The target is a pyridoxamine 5'-phosphate oxidase family protein from Pseudomonadota.

Target sequence: MAKLTSQALEAWNNHDERMVLTTTSQDNAPNSIWVICAKLINDDQFVIANNAFSKTLQNINLGSRGSLLYIAPERESYQVKGTLEYHTDGPIYDDMKIWLDPKFPGKGALVLNIEEVYYGAEQVV

Starting nanobody, numbered sequentially along the chain: QVQLVETGGGLVQPGGSLRLSCTASGFISSNGLMTWYRQAPGKQRELVAVIKLSSGFTNYTDSVRGRFTISRDNTKNMVYLQMNSLKPEDTAVYYCNVQDTASWGQGTQVTVSS

Computed backbone of the complex, before any changes:
């Protein structure tokens, strides 16, 4: 698994609240959703709370890879691509239920294992 | 880059209290999530407490709920962890973090022993 660069980490620490998570169906149809509840773990995994996944969850269950797009001031846009794991119990899920505001349902914890990182169009990892 | 410095650790007897401080330098987004973690020797780092800077939402892991209180002072970019009724199992190095940056400071040692 890959890790964020120092620049991508700085942008992550200062990103806009809303991010975009994209998955694909087995027919290669993209599905993008807004997400706001995510946390970076060990600089190589994002945990994204499932508050309202629908087609996204179907895609995850069928083995979709994922893309997380985030942006920070000065249009510092990053896209992170990797493999997805979905948890409804266990340590990652339990931690999520602690850091996630209880007003959000937090039905499950989606892990994105980082493989590629893009700064705009440039692949930096 | 935000830099975080933890202070306030020490040696204390069971039942005692300590107040940890986390001072942040640099910009912290209003969407920021400040977190206290701890790591005992030979164990994985575990989440202890969180505070959401925008809303003031707080939460705790079960083993410290009711004994620890996380709070903030936005005017000084400071977050605190008030630890009461300390137990030997609370012995660990305590770290603060903002949005789980990859870099960890040295932390502050808390030792609870007779």
């Amino acid at each position: 698994m890959a890790k964020l660069t120092s620049q991508a980490l700085e942008a992550w620490n200062n990103h806009d609240e809303r991010m975009v998570l994209t998955t694909t169906s087995q027919d290669n149809a993209p599905n993008s959703i807004w997400v706001i509840c995510a946390k970076l773990i060990n600089d190589d995994q994002f945990v994204i709370a499932n508050n309202a996944f629908s087609k996204t969850l179907q895609n995850i269950n069928l083995g979709s890879r994922g893309s997380l797009l985030y942006i920070a001031p000065e249009r510092e846009s990053y896209q992170v691509k990797g493999t997805l794991e979905y948890h409804t119990d266990g340590p990652i899920y339990d931690d999520m239920k602690i850091w996630l505001d209880p007003k959000f349902p937090g039905k499950g914890a989606l892990v994105l294992n980082i493989e590629e990182v893009y700064y705009g169009a440039e692949q930096v990892v | 880059q935000v830099q975080l410095v933890e202070t306030g650790g020490g040696l204390v007897q069971p039942g005692g209290s300590l107040r940890l401080s986390c001072t942040a330098s640099g910009f912290i987004s209003s969407n920021g999530l400040m977190t206290w973690y701890r790591q005992a020797p030979g164990k994985q780092r575990e989440l202890v407490a969180v505070i959401k800077l925008s809303s003031g939402f707080t939460n705790y892991t079960d083993s410290v709920r009711g004994r620890f209180t996380i709070s903030r002072d936005n005017t000084k970019n400071m977050v605190y962890l008030q630890m009461n009724s300390l137990k030997p199992e609370d012995t660990a190095v305590y770290y603060c973090n903002v949005q789980d940056t990859a870099s960890w400071g040295q932390g502050t040692q808390v030792t609870v022993s007779s």

All structures and binding outcomes here are computed predictions, and none comes from an assay.

The first mutant combines Phe57→Leu in the nanobody's CDR2 with Ala102→Pro in CDR3, and is much less likely to bind, by the model. In the parent sequence, Phe57 rests on the target's Leu100–Asp101–Pro102 loop and Ala102 lies against target Asp43. Leucine offers less flat surface and proline constrains the backbone, but the mutant has no reliable pose to show which matters.

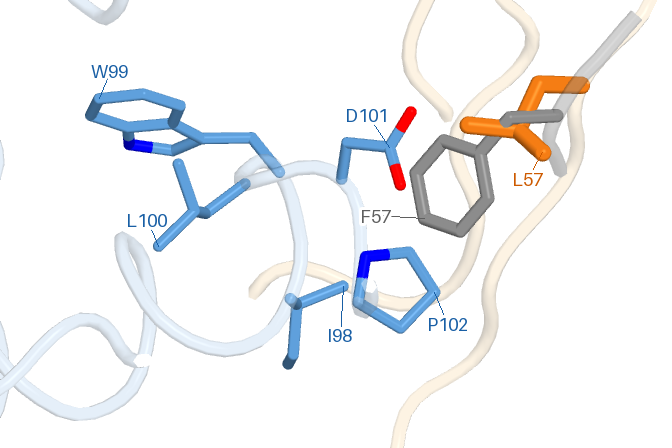
Phe57→Leu beside target residues Ile98 to Pro102, with the old side chain gray, the new one orange and the target blue. In every panel, a dashed line is a polar contact in that particular model; the discussion ignores those that don't recur across predictions.

With Ala102→Ser alone, predicted binding is essentially unchanged. Packing against target Asp43 gives way to hydrogen bonds from both backbone and side chain, which may only repay the cost of shedding water. The edit is not kept.

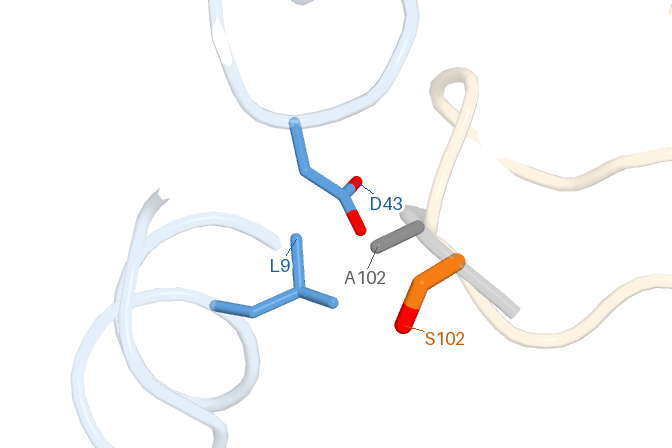
Ala102→Ser with target Leu9 and Asp43.

Pairing Phe57→Leu with Asp100→Glu in CDR3 is predicted to diminish binding. The parent's Asp100 lies against the target strand at Lys39 and Leu40, forming a salt bridge with the lysine. Glutamate keeps the charge but lengthens its reach. The complex is too uncertain to separate that from the loss of the Phe57 ring.

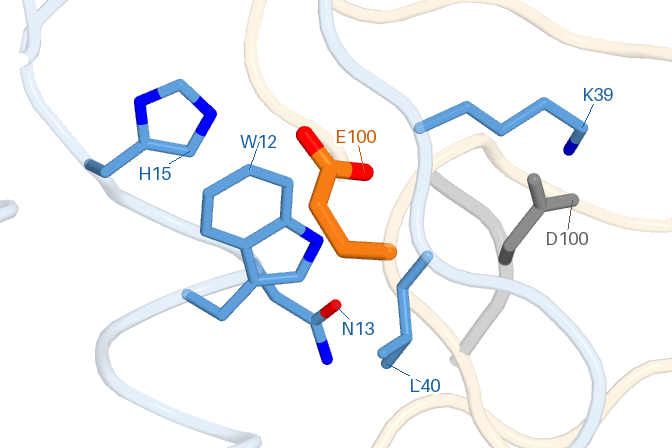
Asp100→Glu near target Asn13, Lys39 and Leu40.

For Phe57→Arg together with Val98→Asn in CDR3, predicted binding is sharply reduced, and no dependable pose emerges. Val98 only grazes target Asn13, whereas Phe57 covers three loop residues. A flexible, charged chain may be a poor substitute for that ring, although the asparagine could also contribute.

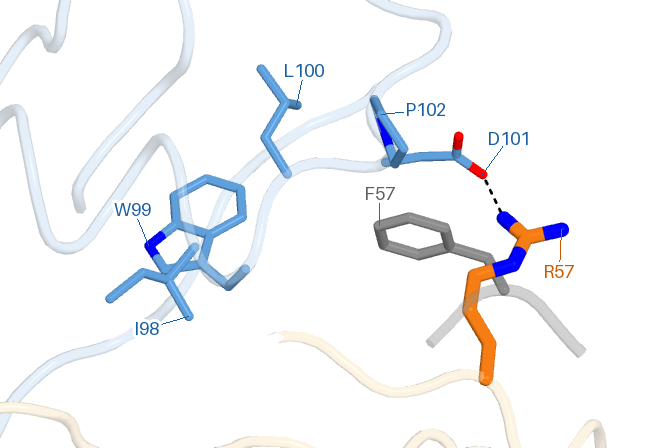
Phe57→Arg beside target residues Ile98 to Pro102.

The single edit Val50→Thr in CDR2 leaves the nanobody far less likely to bind, by the model. Valine sits against Trp99 on a target helix. Threonine has nearly the same shape but exchanges a methyl for a hydroxyl, so the loss, which leaves the pose unresolved, suggests that this spot needs a nonpolar group.

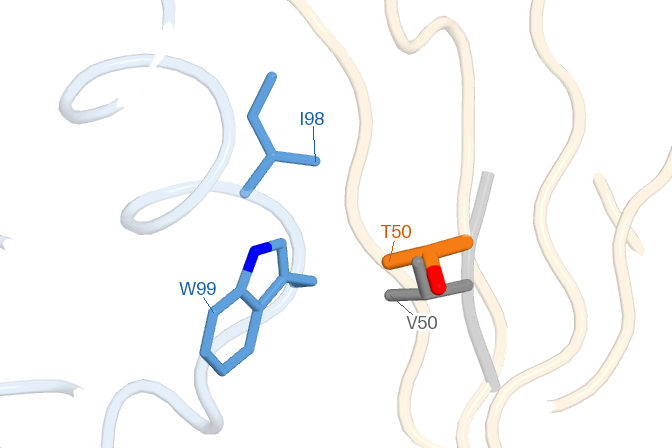
Val50→Thr with target Ile98 and Trp99.

Ser29→Arg in CDR1 leaves predicted binding about the same. Serine hardly reaches target Asn13 and Asn14, while arginine lies along both and hydrogen-bonds to the backbone of Asn14 and His15. Elsewhere, the nanobody's Val50 meets target Ile98 and its Gln99 meets target Asn13. The added contacts do not explain the flat result, and the parent sequence stays.

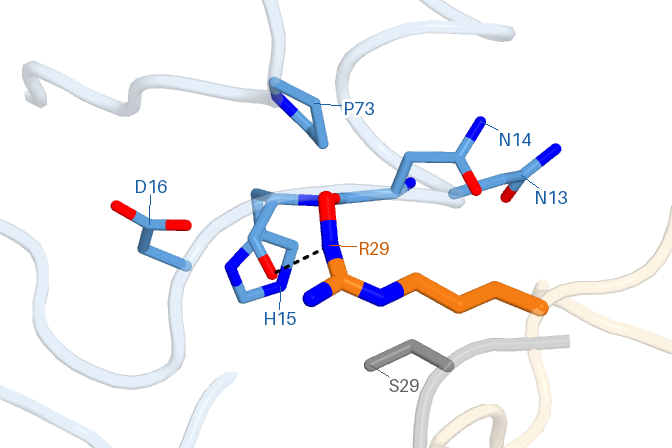
Ser29→Arg near target Asn13, Asn14 and His15.

A mutant carrying Leu33→Pro in CDR1 and Asp100→Gly is predicted to diminish binding greatly. Proline replaces a side chain that rests on target Trp99 and may distort the nanobody backbone, while glycine gives up the salt bridge to target Lys39. Without a trustworthy pose, the two effects cannot be separated.

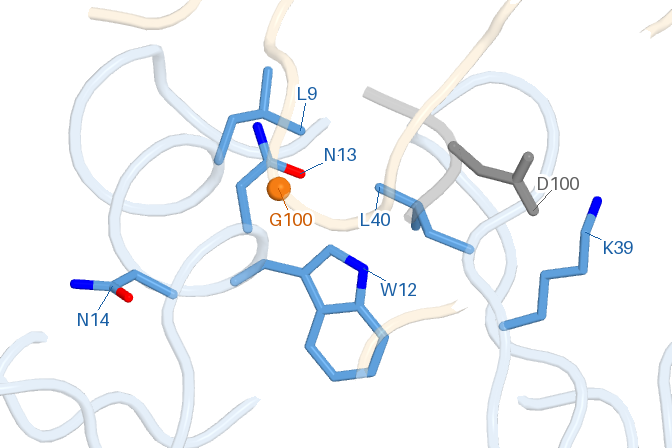
Asp100→Gly, laid onto the parent's pose, near target Asn13, Lys39 and Leu40.

Predicted binding is reduced when Thr35→Leu in CDR1 accompanies Asp100→Asn. Both parent residues are near target Lys39, the threonine only just in contact. The mutant adds bulk at one position and removes charge at the other, and its placement is too uncertain to implicate either.

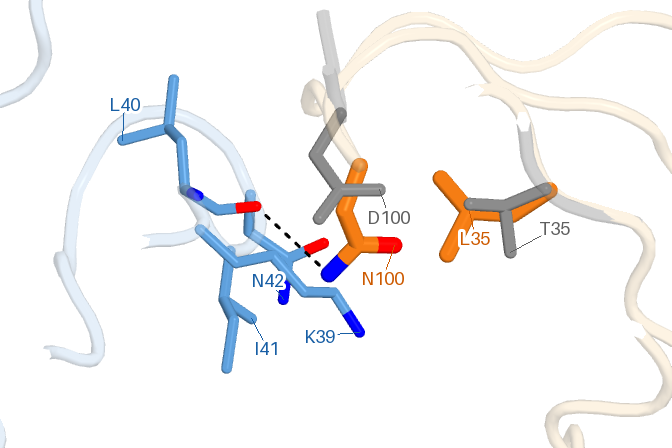
Asp100→Asn and Thr35→Leu beside target residues Lys39 to Asn42.

With Gln99→Phe and Asp100→Gly side by side in CDR3, the nanobody is much less likely to bind, by the model. Gln99 lightly brushes target Trp12, Asn13, His15 and Leu40. A rigid ring may fit poorly in this partly polar space, but the pose is unresolved and the glycine confounds the comparison.

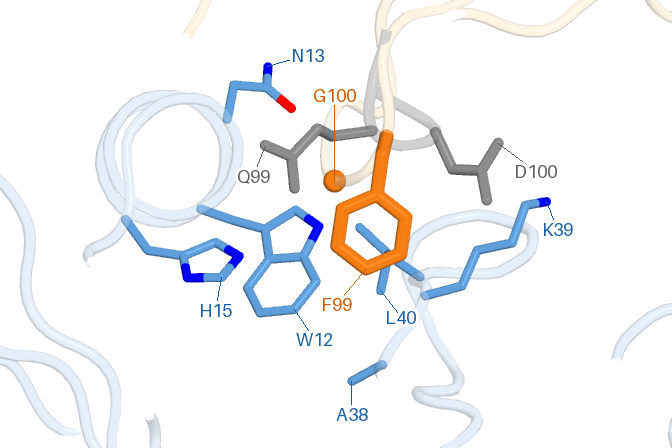
Gln99→Phe and Asp100→Gly, laid onto the parent's pose, near target Trp12, Asn13, His15 and Leu40.

Leu33→Phe on its own is predicted to boost binding. Leucine contacts target Trp99, and phenylalanine spans both Trp99 and Lys39. An aromatic face plausibly suits the indole on one side and the lysine's long chain on the other. The nanobody's Val50 also gains contact with target Ile98, and its Gln99 with target Asn13. This mutant becomes the parent sequence.

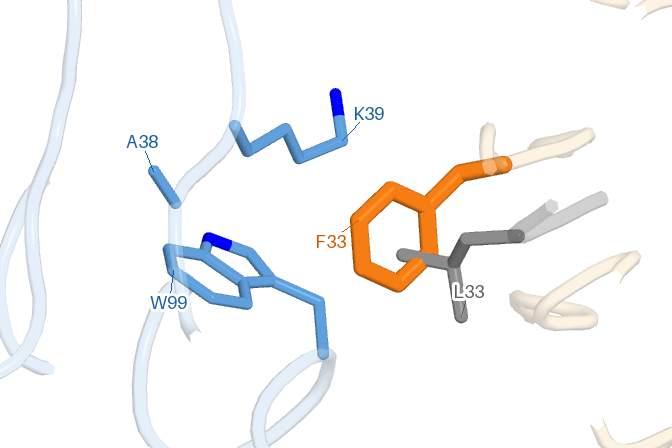
Leu33→Phe with target Ala38, Lys39 and Trp99.

Combining Phe33→Trp, Asp100→Glu and Thr101→Glu, the next mutant has greatly reduced predicted binding and no credible pose. Tryptophan may be too large for the space between target Lys39 and Trp99. Glu100 could upset the aspartate's salt bridge and its hydrogen bond to the target's Leu40 backbone, and Glu101 puts negative charge near target Asp43. Any of these might be responsible.

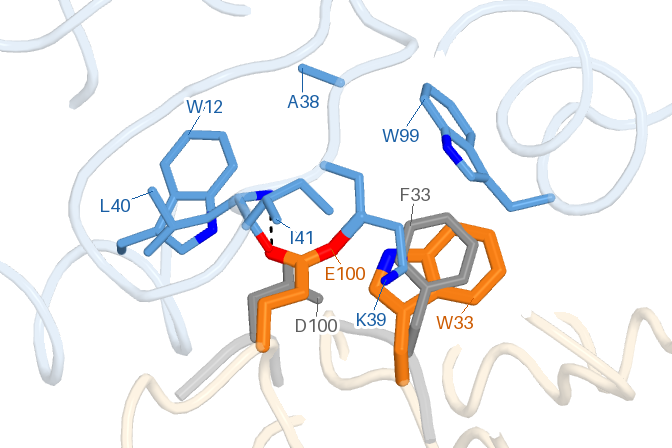
Asp100→Glu and Phe33→Trp near target Lys39, Leu40 and Trp99.

Phe27→Ile in CDR1, Val50→Thr and Thr101→Leu together make binding far less likely, by the model. In this parent, Phe27 has no stable target contact and Thr101 only skims target Leu9, Asn42 and Asp43. The mutant cannot be placed reliably, but Val50→Thr, already damaging alone, could account for the loss by putting a hydroxyl against target Ile98 and Trp99.

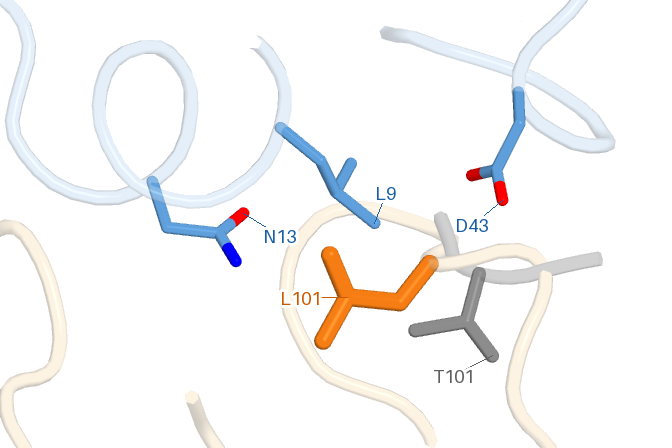
Thr101→Leu with target Leu9, Asn13 and Asp43.

Three CDR3 edits, Gln99→Asn, Asp100→Asn and Ala102→Gly, are predicted to diminish binding severely. Gln99 now hydrogen-bonds to target Asn13, which a shorter amide may not reach. The other edits remove the charge facing target Lys39 and the methyl against target Asn42 and Asp43. No firm pose is available to apportion the loss.

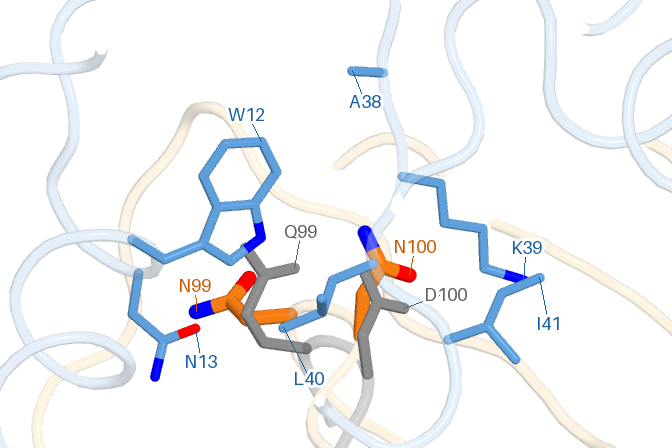
Asp100→Asn and Gln99→Asn near target Asn13, Lys39 and Leu40.

With Gln99→Ile alone, predicted binding is again greatly reduced, and the pose is uncertain. Isoleucine is branched and nonpolar, and cannot reproduce the hydrogen bond to target Asn13. This suggests that the glutamine's slender chain and amide tip both suit the site.

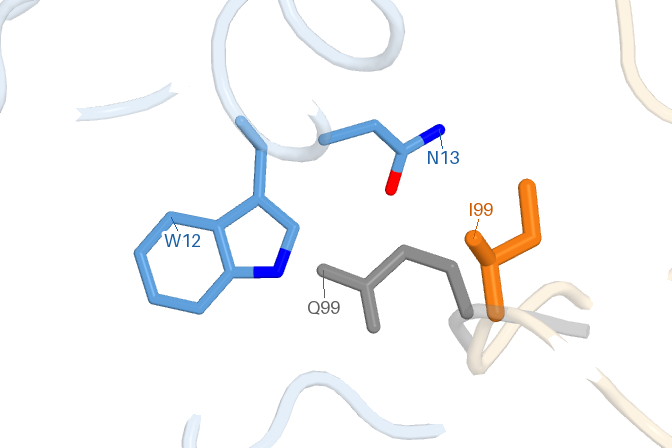
Gln99→Ile with target Trp12 and Asn13.

The mutant with Asn31→Gln in CDR1 and Asp100→Gly is more likely to bind, by the model. Asn31 hydrogen-bonds to the backbone of target His15, whereas Gln31 lies against Asn14 and His15 and makes a backbone-to-backbone bond with Asn13. Gly100 loses the aspartate's contacts with target Lys39 and Leu40, but keeps the backbone bond to Asp43 and adds one to Asn42. The salt bridge is therefore dispensable here, and glycine's flexibility may help the two backbones meet. Neither edit can be credited alone, and both enter the parent sequence.

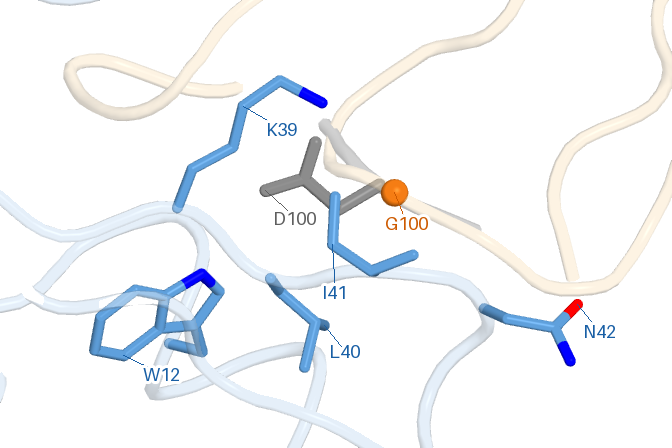
Asp100→Gly near target Lys39, Leu40 and Asn42.

Predicted binding is steeply reduced by Gln31→Phe, Phe57→Ser and Gln99→Leu in combination. Two amides beside the target's Asn13–His15 stretch become hydrophobic, and the ring covering its Leu100–Pro102 loop disappears. The mutant has no convincing pose, though the result agrees with earlier replacements at nanobody positions 57 and 99.

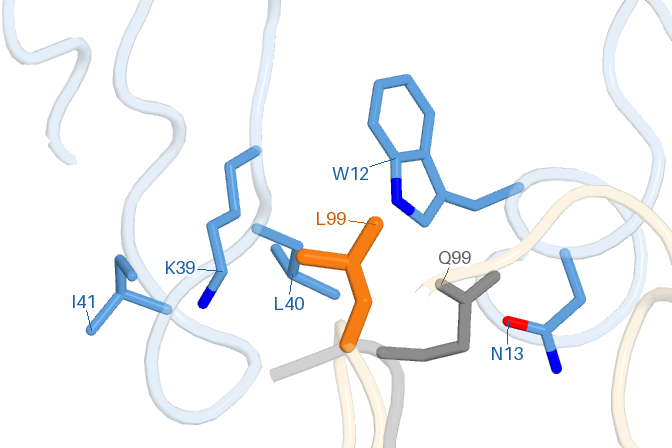
Gln99→Leu, laid onto the parent's pose, near target Trp12, Asn13 and Leu40.

Ser29→Gly and Ser30→Pro in CDR1, with Asn59→Gly in CDR2, are predicted to boost binding. Both serines give up hydrogen bonds to target Asn13, and Gly59 loses the asparagine's bond to the backbone of target Ile98. In exchange, Pro30 rests on target Asn14, Phe27 settles against Glu10 and Asn14, and Gln31 fits closer to Asn13. The glycine–proline pair may shape CDR1 to this helix, although no edit is isolated. All three are carried into the parent sequence.

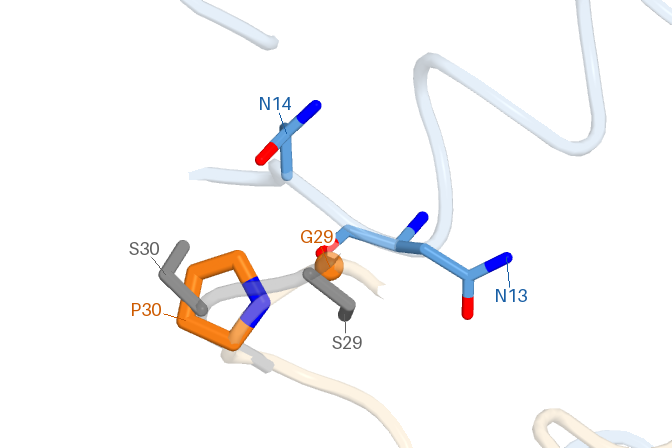
Ser30→Pro and Ser29→Gly with target Asn13 and Asn14.

Restoring two starting residues through Gln31→Asn and Phe33→Leu makes the nanobody much less likely to bind, by the model. Asn31 keeps a hydrogen bond to target His15 but shifts from Asn13 and Asn14 toward Glu17, while Leu33 still touches target Lys39 and Trp99. Phe27 loses target Glu10 and Asn13, and Pro30 loses Asn14. New hydrogen bonds from nanobody Gly29 and Tyr37 apparently cannot offset the looser fit of CDR1.

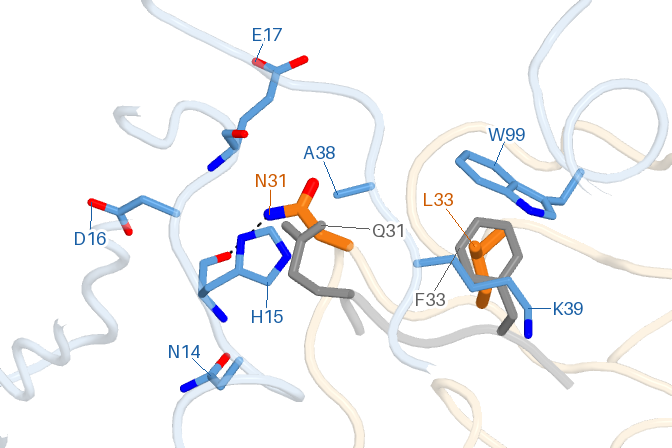
Gln31→Asn and Phe33→Leu near target Asn14, His15, Glu17, Lys39 and Trp99.

With Phe33→Ile and Thr101→Pro, predicted binding is heavily reduced. Ile33 retains target Lys39 but loses Trp99, and Pro101, like the threonine, makes only glancing contact. Although the nanobody's Gln99 gains target Trp12 and Lys39, Phe27 and Gln31 both lose contacts along the helix bearing Asn13. Loss of the aromatic bridge is a plausible cause, but proline may also alter CDR3.

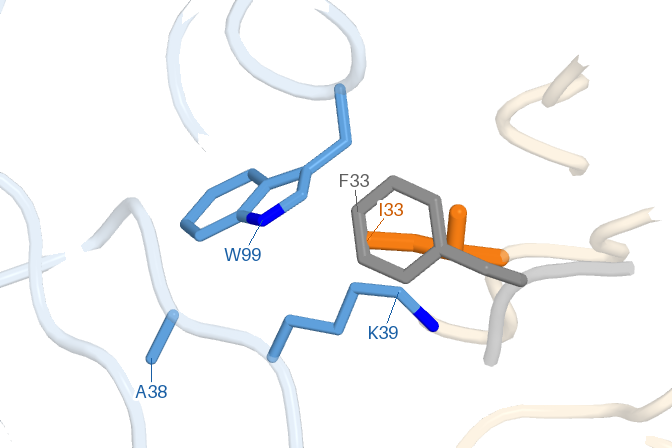
Phe33→Ile with target Ala38, Lys39 and Trp99.

The best design carries Ser29→Gly, Ser30→Pro, Asn31→Gln, Leu33→Phe, Asn59→Gly and Asp100→Gly. By the model, it is far more likely to bind than the starting nanobody, and its interface is predicted with confidence.

Final sequence: QVQLVETGGGLVQPGGSLRLSCTASGFIGPQGFMTWYRQAPGKQRELVAVIKLSSGFTGYTDSVRGRFTISRDNTKNMVYLQMNSLKPEDTAVYYCNVQGTASWGQGTQVTVSS

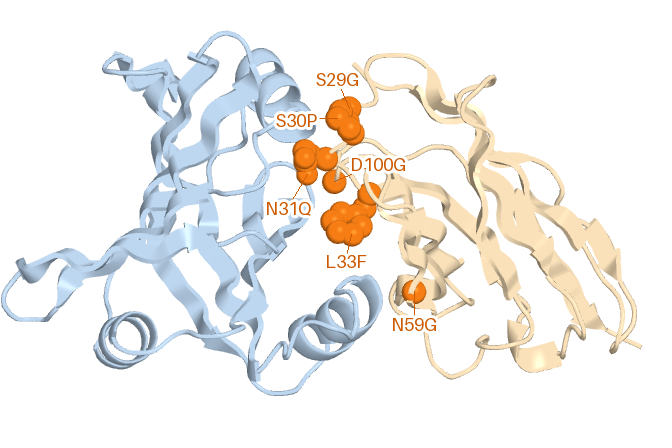
The final complex, with the target pale blue, the nanobody pale orange and side chains that differ from the start as orange spheres.

On the target's Ile98–Pro102 surface, the predictions favor nonpolar cover: nanobody Phe33 bridging target Trp99 and Lys39, Val50 against Ile98 and Trp99, and Phe57 over the adjoining loop, with framework Leu47 also on Ile98. Around target Asn13, they favor a hydrogen-bonding glutamine at position 99 and a closely fitted CDR1 containing Phe27, Gly29, Pro30 and Gln31. At target Asn42 and Asp43, they favor backbone hydrogen bonds from small CDR3 residues, Gly100 and Ala102, with serine tolerated at 102 and no need for a salt bridge to Lys39.

The clearest things to avoid, by the model, are a hydroxyl at nanobody position 50 and a branched hydrophobic side chain at 99. Replacing Phe33 or Phe57 is also disfavored, though that evidence comes mostly from combined edits. Extra hydrogen bonds alone do not reliably improve predicted binding.